# Nanobody mutations against an archaeal ankyrin repeat protein

A leucine on one of the target's helices was the most distinctive residue of this site, with several residues of the starting nanobody (VHH) gathered around it. The target was an ankyrin repeat domain-containing protein from Archaea. All structures and binding effects described here were computed, not measured, and may be mistaken.

Target sequence: MGKARLSEESLRKNILTFSSTGERERFESSMHDYLLSVGNAADLSMPLSTHDPRTPLLCAIAANSETFTKRLLELGVKPTKTELANAALNPRIRKILEARGFAFPR

Starting nanobody sequence: QVQLQESGGGLEQAGDSLRLSCAASGLTVNDYVMGWFRQAPGKEREFVAYISAGDDITYYTNSVKGRFTISRDNAKNTVYLQMNSLKPEDTAVYYCARVLWVDDDRGRFGYDYWGQGTQVTVSS

A model of the two together, with the target as the first chain:
Amino acid sequence: MGKARLSEESLRKNILTFSSTGERERFESSMHDYLLSVGNAADLSMPLSTHDPRTPLLCAIAANSETFTKRLLELGVKPTKTELANAALNPRIRKILEARGFAFPR
Amino acid sequence: QVQLQESGGGLEQAGDSLRLSCAASGLTVNDYVMGWFRQAPGKEREFVAYISAGDDITYYTNSVKGRFTISRDNAKNTVYLQMNSLKPEDTAVYYCARVLWVDDDRGRFGYDYWGQGTQVTVSS
């Protein structure tokens, strides 16, 4: 608690960066802190940047993070058509969404 | 250290066929969504095809559907692009990539590439 916390803006940048670089531990640390900061499905359903379509859920799918894919769904995030399409391309993530009854556009 | 090495490009006549290869090291091609992108002179790099991780579910840009086939050989850790019925508009440098995410509705893709690409030139 006593040390400086990263801003939401910094956490958004980290999530976008580390979902792309494959730095799983850094991705998960940033996502963990972001979910504690934001905490509601409406805000967690929004793109992390104005010029990048990636939402927290799409980043979790791209990072092949079963943990945060499940966590976002539990928090009430509804997958978009784009997120379902990306989940369909990754078998382990696909199974998570199939178990919850989602259909895939592809 | 990841390396993707494209090969198989050349000078072809319209209607010819050509197969491009992408030999990978430092990553297992079956574990990732893999794809081909191309860049014609003076144009932005554009999506051509991708193949799902673990499964052989494929997707193509409209201009190549029915003519191009993406595949992979896991034993050789290699991704292929079979290009049939070549047209002059297929002239480009072709890049192999690991695809991170797709947004088909907006035509946007997140991907990494590491090779120099392979030149395909199709004369009329």
């Amino acid at each position: 608690m006593g040390k400086a916390r990263l801003s939401e803006e910094s956490l958004r940048k980290n999530i976008l960066t580390f979902s792309s670089t494959g730095e799983r531990e850094r991705f998960e640390s940033s996502m963990h802190d972001y979910l504690l900061s934001v905490g509601n499905a409406a805000d967690l359903s929004m793109p992390l940047s104005t010029h990048d379509p990636r939402t927290p859920l799409l980043c979790a799918i791209a990072a092949n993070s079963e943990t945060f894919t499940k966590r976002l769904l539990e928090l009430g995030v509804k997958p978009t058509k784009t997120e379902l399409a990306n989940a369909a391309l990754n078998p382990r993530i696909r199974k998570i969404l199939e178990a919850r009854g989602f259909a895939f556009p592809r | 250290q990841v390396q993707l090495q494209e090969s198989g490009g050349g000078l072809e006549q319209a209607g010819d066929s050509l197969r491009l290869s992408c030999a990978a090291s430092g990553l297992t091609v079956n574990d990732y969504v893999m794809g081909w992108f191309r860049q014609a002179p003076g144009k932005e790099r554009e999506f051509v095809a991708y193949i799902s991780a673990g499964d052989d579910i494929t997707y193509y840009t409209n201009s190549v559907k029915g003519r191009f086939t993406i595949s992979r050989d896991n034993a050789k850790n290699t991704v292929y692009l079979q290009m049939n019925s070549l047209k002059p508009e297929d002239t480009a440098v072709y890049y192999c990539a690991r695809v991170l995410w797709v947004d088909d509705d907006r035509g946007r893709f997140g991907y990494d590439y590491w090779g120099q690409g392979t030149q395909v030139t199709v004369s009329s």

Numbering ran sequentially along each chain, without an antibody scheme. The leucine, target Leu89, lay against binder Val33 in CDR1 and Tyr50 and Ser52 in CDR2, and shared a backbone hydrogen bond with binder Ala53. In the binder's CDR3, Leu100 rested on target Ser20, Trp101 covered target Pro53 and Arg54, and the Val102 backbone hydrogen-bonded to target Asn86. Each candidate was made from the best design so far, called the baseline, and compared with it. All mutations were in the binder.

1. Introduced into the baseline, p.Ser52Asp produced a large predicted loss in binding. Ser52 had packed against target Leu89, and with aspartate there the binder could not be placed reliably. A carboxylate is costly to strip of water, and a leucine side chain would probably have offered it nothing in return.

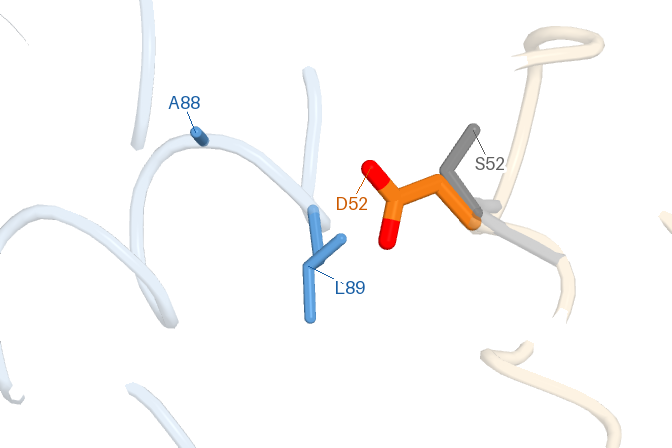
Close-up of p.Ser52Asp laid onto the earlier design's pose, with the old side chain gray, the new one orange, and target Ala88 and Leu89 blue. Each close-up shows one of several predicted models, with close polar atoms joined by dashes; the description keeps to bonds found in a majority of the models.

2. The prediction for p.Ser52Thr was that binding went sharply down. The serine's contact with target Leu89 gave way to an uncertain complex. Threonine keeps the hydroxyl and adds only a methyl branch, which suggested that a little extra bulk could disturb this position even without a charge.

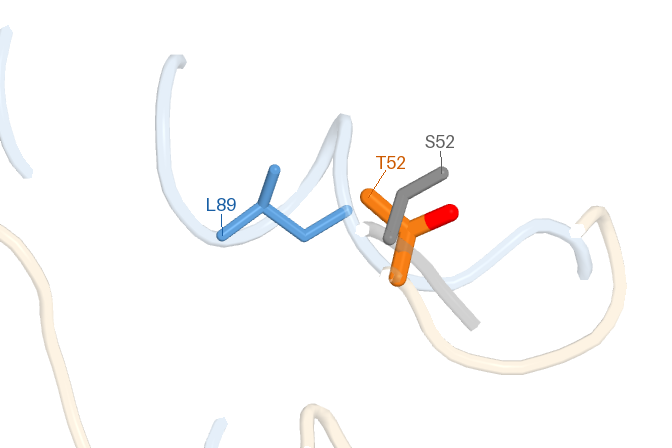
Mutation p.Ser52Thr beside target Leu89.

3. It seemed that p.Ala53Tyr with p.Leu100Asp left predicted affinity lower. Ala53 had made the backbone bond to target Leu89 and Leu100 had touched target Ser20, but the candidate had no dependable orientation. Crowding in CDR2 or the new charge in CDR3 could have been responsible, and this pairing did not separate them.

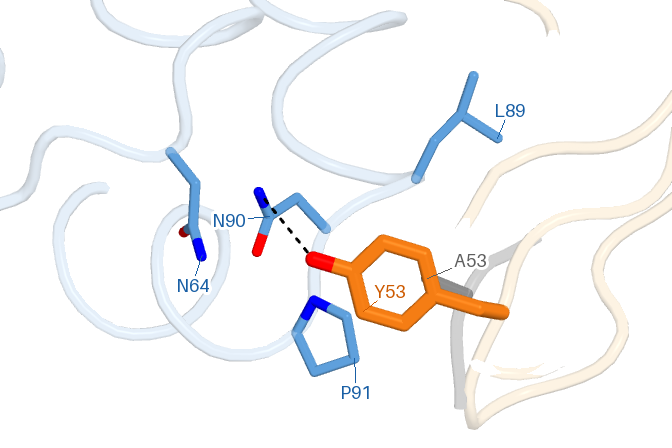
Mutation p.Ala53Tyr with target Asn64, Leu89, Asn90 and Pro91.

4. For the binder carrying p.Ser52Trp, modelled association was strongly disfavored relative to the baseline. No convincing arrangement replaced the one in which serine met target Leu89. An indole can pack well on leucine, so lack of room was a likelier cause than unsuitable chemistry.

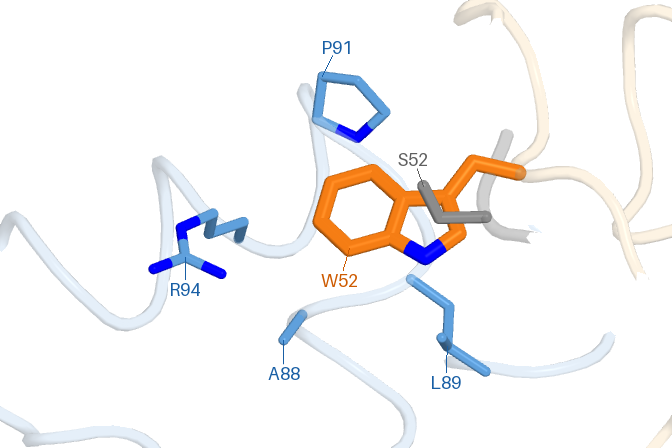
Mutation p.Ser52Trp among target Ala88, Leu89, Pro91 and Arg94.

5. Made together in CDR3, p.Leu100Trp and p.Val102Ile produced a loss in computed binding. Leu100 had packed on target Ser20 and the Val102 backbone had bonded to target Asn86, whereas the new contacts could not be assigned with confidence. Both mutations added volume beside binder Trp101 and may have crowded the loop, but neither could be blamed individually.

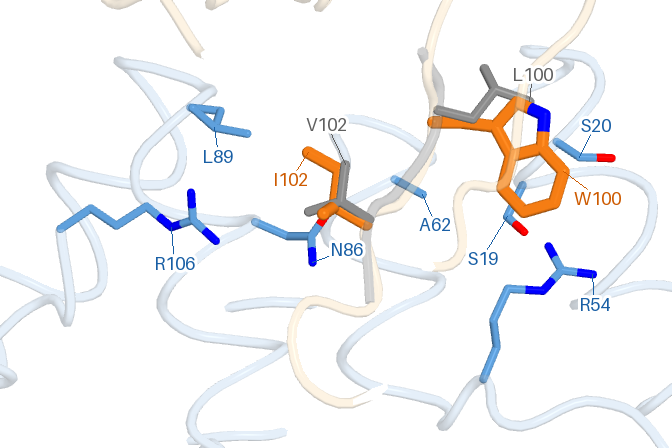
Mutations p.Leu100Trp and p.Val102Ile with target Ser20, Arg54, Asn86 and Leu89.

6. The call for p.Ser52Ile was a steep drop in predicted binding. Isoleucine would ordinarily be a good partner for target Leu89, yet putting it in place of the serine left the binder without a settled position. Charged, polar, aromatic and aliphatic replacements had now fared alike, pointing to their shared feature of being larger than serine.

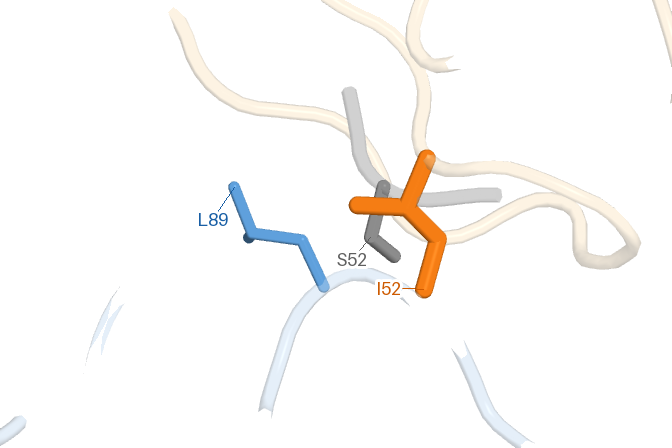
Mutation p.Ser52Ile next to target Leu89.

7. It appeared that p.Val33Trp left computed affinity much lower. Val33 had given CDR1 a compact nonpolar contact with target Leu89, and the tryptophan version yielded no trustworthy complex. The broad, rigid ring plausibly took up space that the target leucine needed.

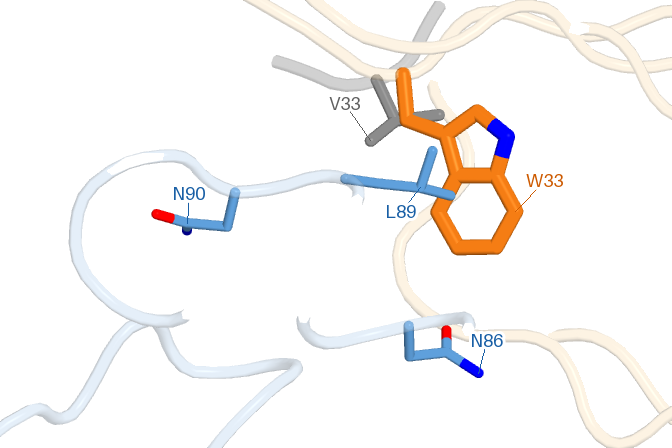
Mutation p.Val33Trp with target Asn86, Leu89 and Asn90.

8. With p.Ala53Tyr alone, association was predicted to be heavily disfavored. The backbone bond from Ala53 to target Leu89 required a close approach that tyrosine may have obstructed, though no reliable structure was available to confirm this. The loss exceeded that of candidate 3, which also carried p.Leu100Asp, and the contacts did not explain the difference.

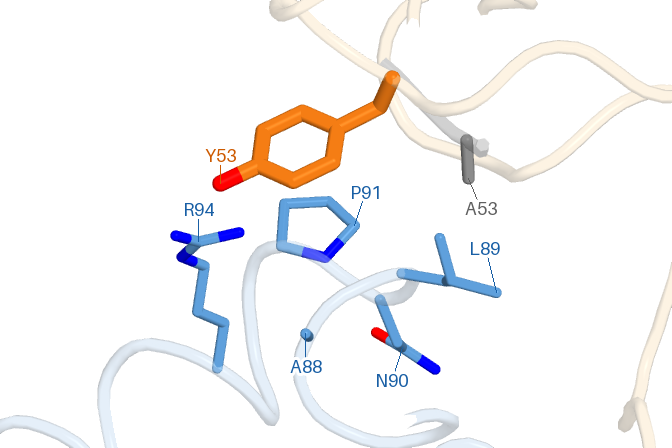
Mutation p.Ala53Tyr near target Ala88, Leu89, Asn90, Pro91 and Arg94.

9. Placed in the baseline, p.Leu100Val produced a predicted gain in binding. Valine kept the leucine's contact with target Ser20, and nearby binder Val102 now reached target Leu89. The shorter, still nonpolar side chain may have let CDR3 settle closer to the surface. This candidate became the baseline.

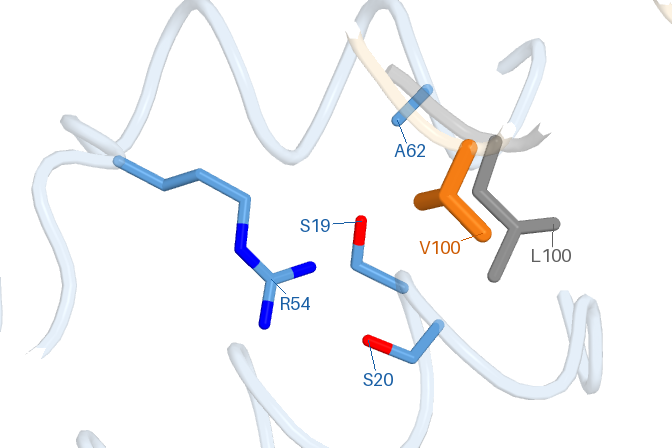
Mutation p.Leu100Val with target Ser19, Ser20, Arg54 and Ala62.

10. For p.Ser52Phe, the computed verdict was that binding went down. Phenylalanine lay against target Leu89 as serine had, but binder Tyr59 lost its own contact with that leucine. The ring seemed to fit at a neighbor's expense, consistent with limited space at position 52.

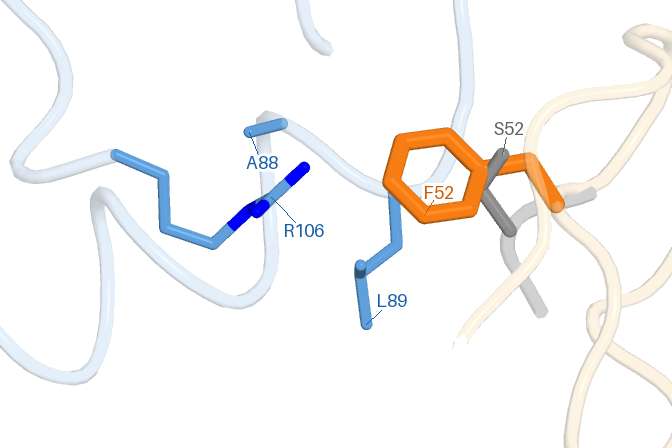
Mutation p.Ser52Phe with target Ala88, Leu89 and Arg106.

11. It seemed that p.Arg98His left predicted affinity about where it was. Arg98, at the start of CDR3, had hydrogen-bonded to the backbone of target Ser20 and Ala62. Histidine lost the Ala62 bond but kept the one to Ser20 and also packed against that residue, which may have compensated. The baseline retained arginine.

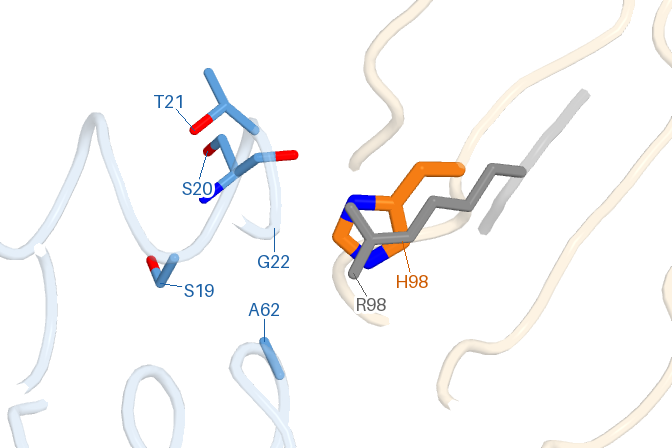
Mutation p.Arg98His with target Ser19, Ser20, Thr21, Gly22 and Ala62.

12. For the binder carrying p.Val33Ile and p.Tyr59Lys, modelled association was favored over the baseline. Ile33 stayed on target Leu89 with slightly more nonpolar surface than valine. In CDR2, Tyr59 had touched target Leu89 and Arg106, whereas Lys59 made no persistent contact, and binder Ile57 joined the packing on Leu89. The cluster around the leucine may have fitted together better, although neither mutation was tested alone. Both were carried forward.

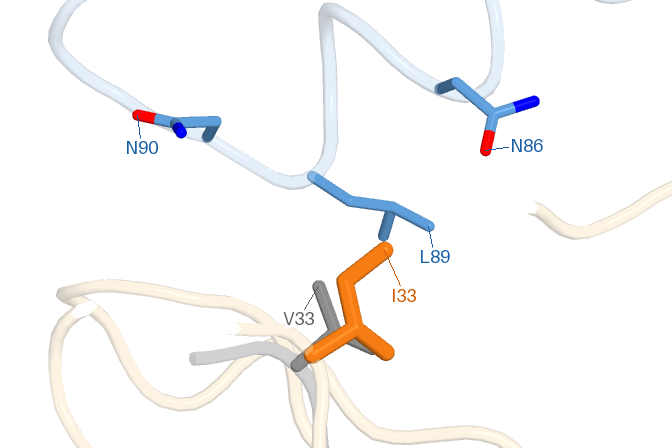
Mutation p.Val33Ile beside target Asn86, Leu89 and Asn90.

13. The prediction for p.Asp112Ala was that binding went up. Asp112 in CDR3 had pressed against target Ser20, while alanine only grazed it. More contact was therefore not the explanation, and the benefit may have come from removing a partly buried charge that formed no salt bridge with the target. The mutation entered the baseline.

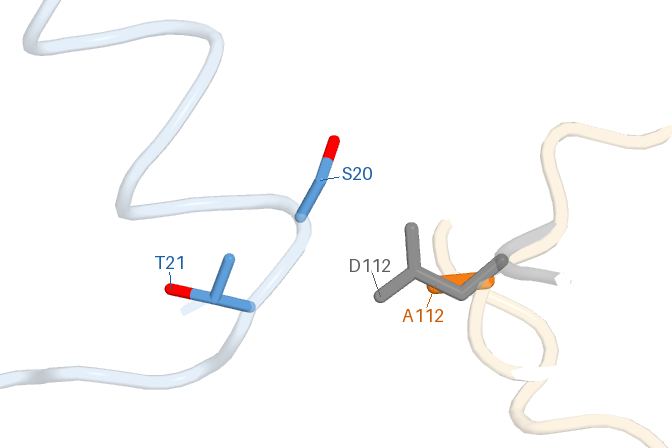
Mutation p.Asp112Ala near target Ser20 and Thr21.

14. By the calculation, p.Arg98Ile left affinity far lower. In this baseline Arg98 had bonded to the backbone of target Ser19, Ser20 and Ala62, and with isoleucine the binder's placement became doubtful. Arginine and the previously tolerated histidine can both donate side-chain hydrogen bonds to backbone carbonyls. Isoleucine cannot, which probably accounted for the loss.

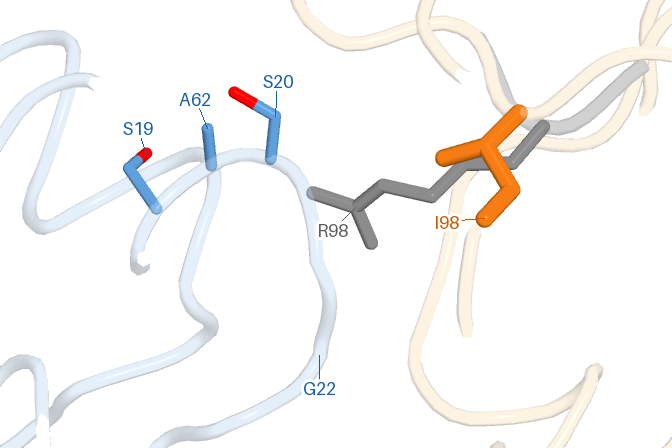
Mutation p.Arg98Ile with target Ser19, Ser20, Gly22 and Ala62.

15. With p.Val100Phe, predicted association was disfavored relative to the baseline. Phenylalanine kept the contact with target Ser20 and extended to target Arg54. Elsewhere, binder Tyr32 met target Ala63 and binder Asp55 met target Pro91, but binder Tyr113 lost both its packing on target Thr21 and its hydrogen bond to that residue's backbone. The ring may have shifted the binder, exchanging a well-aligned interaction for less useful ones.

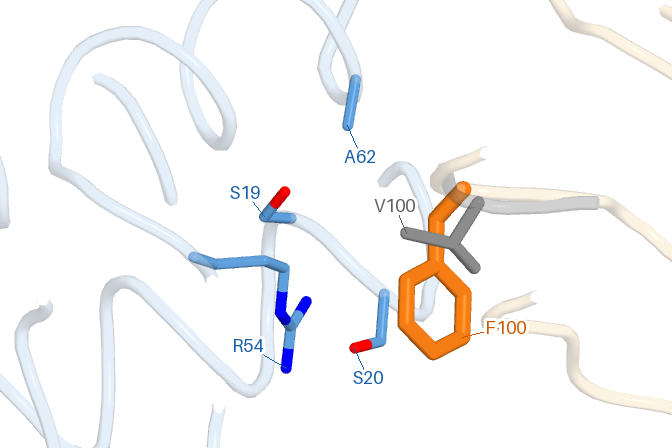
Mutation p.Val100Phe among target Ser19, Ser20, Arg54 and Ala62.

16. Introduced into CDR3, p.Trp101Leu produced a large loss in modelled binding. Tryptophan had spanned target Pro53, Arg54 and Leu58, while leucine reached only Pro53 and Leu58. Binder Val100 picked up a contact with target Arg54, and binder Tyr113 lost its bond to the target Thr21 backbone. The patch appeared to need the indole's broad face, which suits both proline rings and arginine side chains.

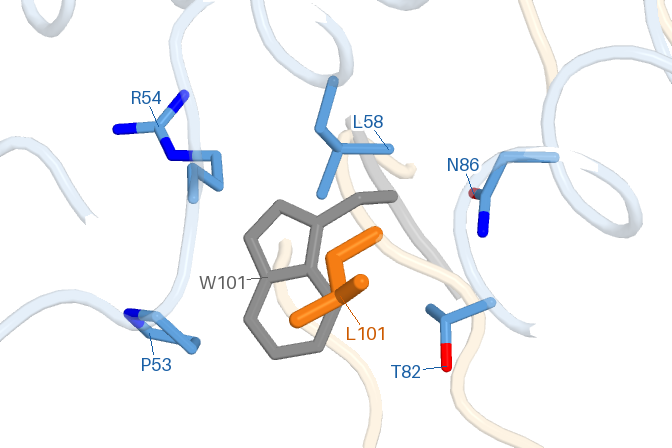
Mutation p.Trp101Leu with target Pro53, Arg54 and Leu58.

17. The call for p.Ser52Phe with p.Ala53Phe was that predicted binding fell steeply. Phe52 kept the contact with target Leu89, and both rings packed on target Asn90 and Pro91. However, the backbone hydrogen bond that Ala53 had made to target Leu89 was gone. Together, the rings probably held CDR2 away from the target's main chain, and the added packing did not make up for it.

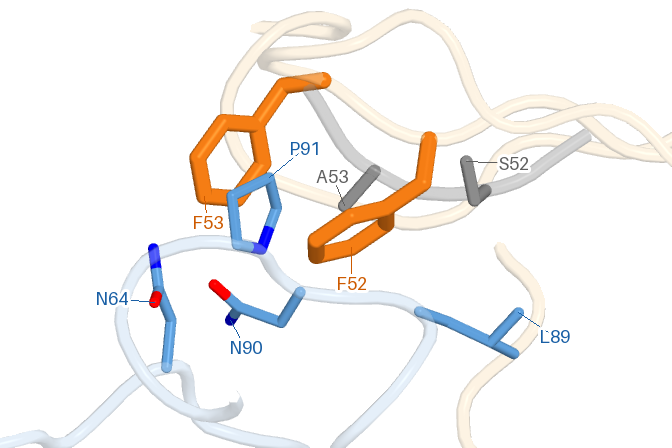
Mutations p.Ser52Phe and p.Ala53Phe with target Asn64, Leu89, Asn90 and Pro91.

The best design overall was candidate 13, which carried p.Val33Ile, p.Tyr59Lys, p.Leu100Val and p.Asp112Ala. It was predicted to bind far better than the starting nanobody, and its interface was modelled with confidence.

Final nanobody sequence: QVQLQESGGGLEQAGDSLRLSCAASGLTVNDYIMGWFRQAPGKEREFVAYISAGDDITKYTNSVKGRFTISRDNAKNTVYLQMNSLKPEDTAVYYCARVVWVDDDRGRFGYAYWGQGTQVTVSS

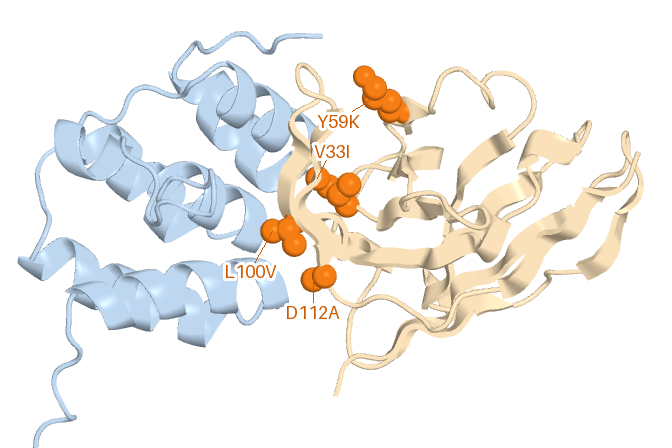
The whole final complex, with the target pale blue, the binder pale orange, and side chains that differ from the start as orange spheres.

Against this target, the predictions favored a close-fitting, largely nonpolar enclosure for target Leu89, formed by binder Ile33, Tyr50, Ser52 and Ile57. Position 33 suited a medium aliphatic side chain, although the gain with isoleucine was seen only alongside Lys59. Positions 52 and 53 did best as serine and alanine, probably because small residues let CDR2 approach the target closely.

In CDR3, the predictions favored a hydrogen-bond donor, arginine or histidine, at position 98 for the backbone around target Ser20. They also favored compact valine at 100, tryptophan at 101 across target Pro53, Arg54 and Leu58, and alanine over aspartate at 112. The final interface further included hydrogen bonds from binder Tyr32, Val102 and Tyr113 to target Gly22, Asn86 and Thr21, respectively, and a salt bridge from binder Asp105 to target Lys81.

The changes to avoid, on these predictions, were enlarging binder Ser52, placing aromatic rings at 33, 53 or 100, removing the donor at 98, and shrinking Trp101. Added packing did not improve computed binding when it came with the loss of a hydrogen bond to the target's backbone.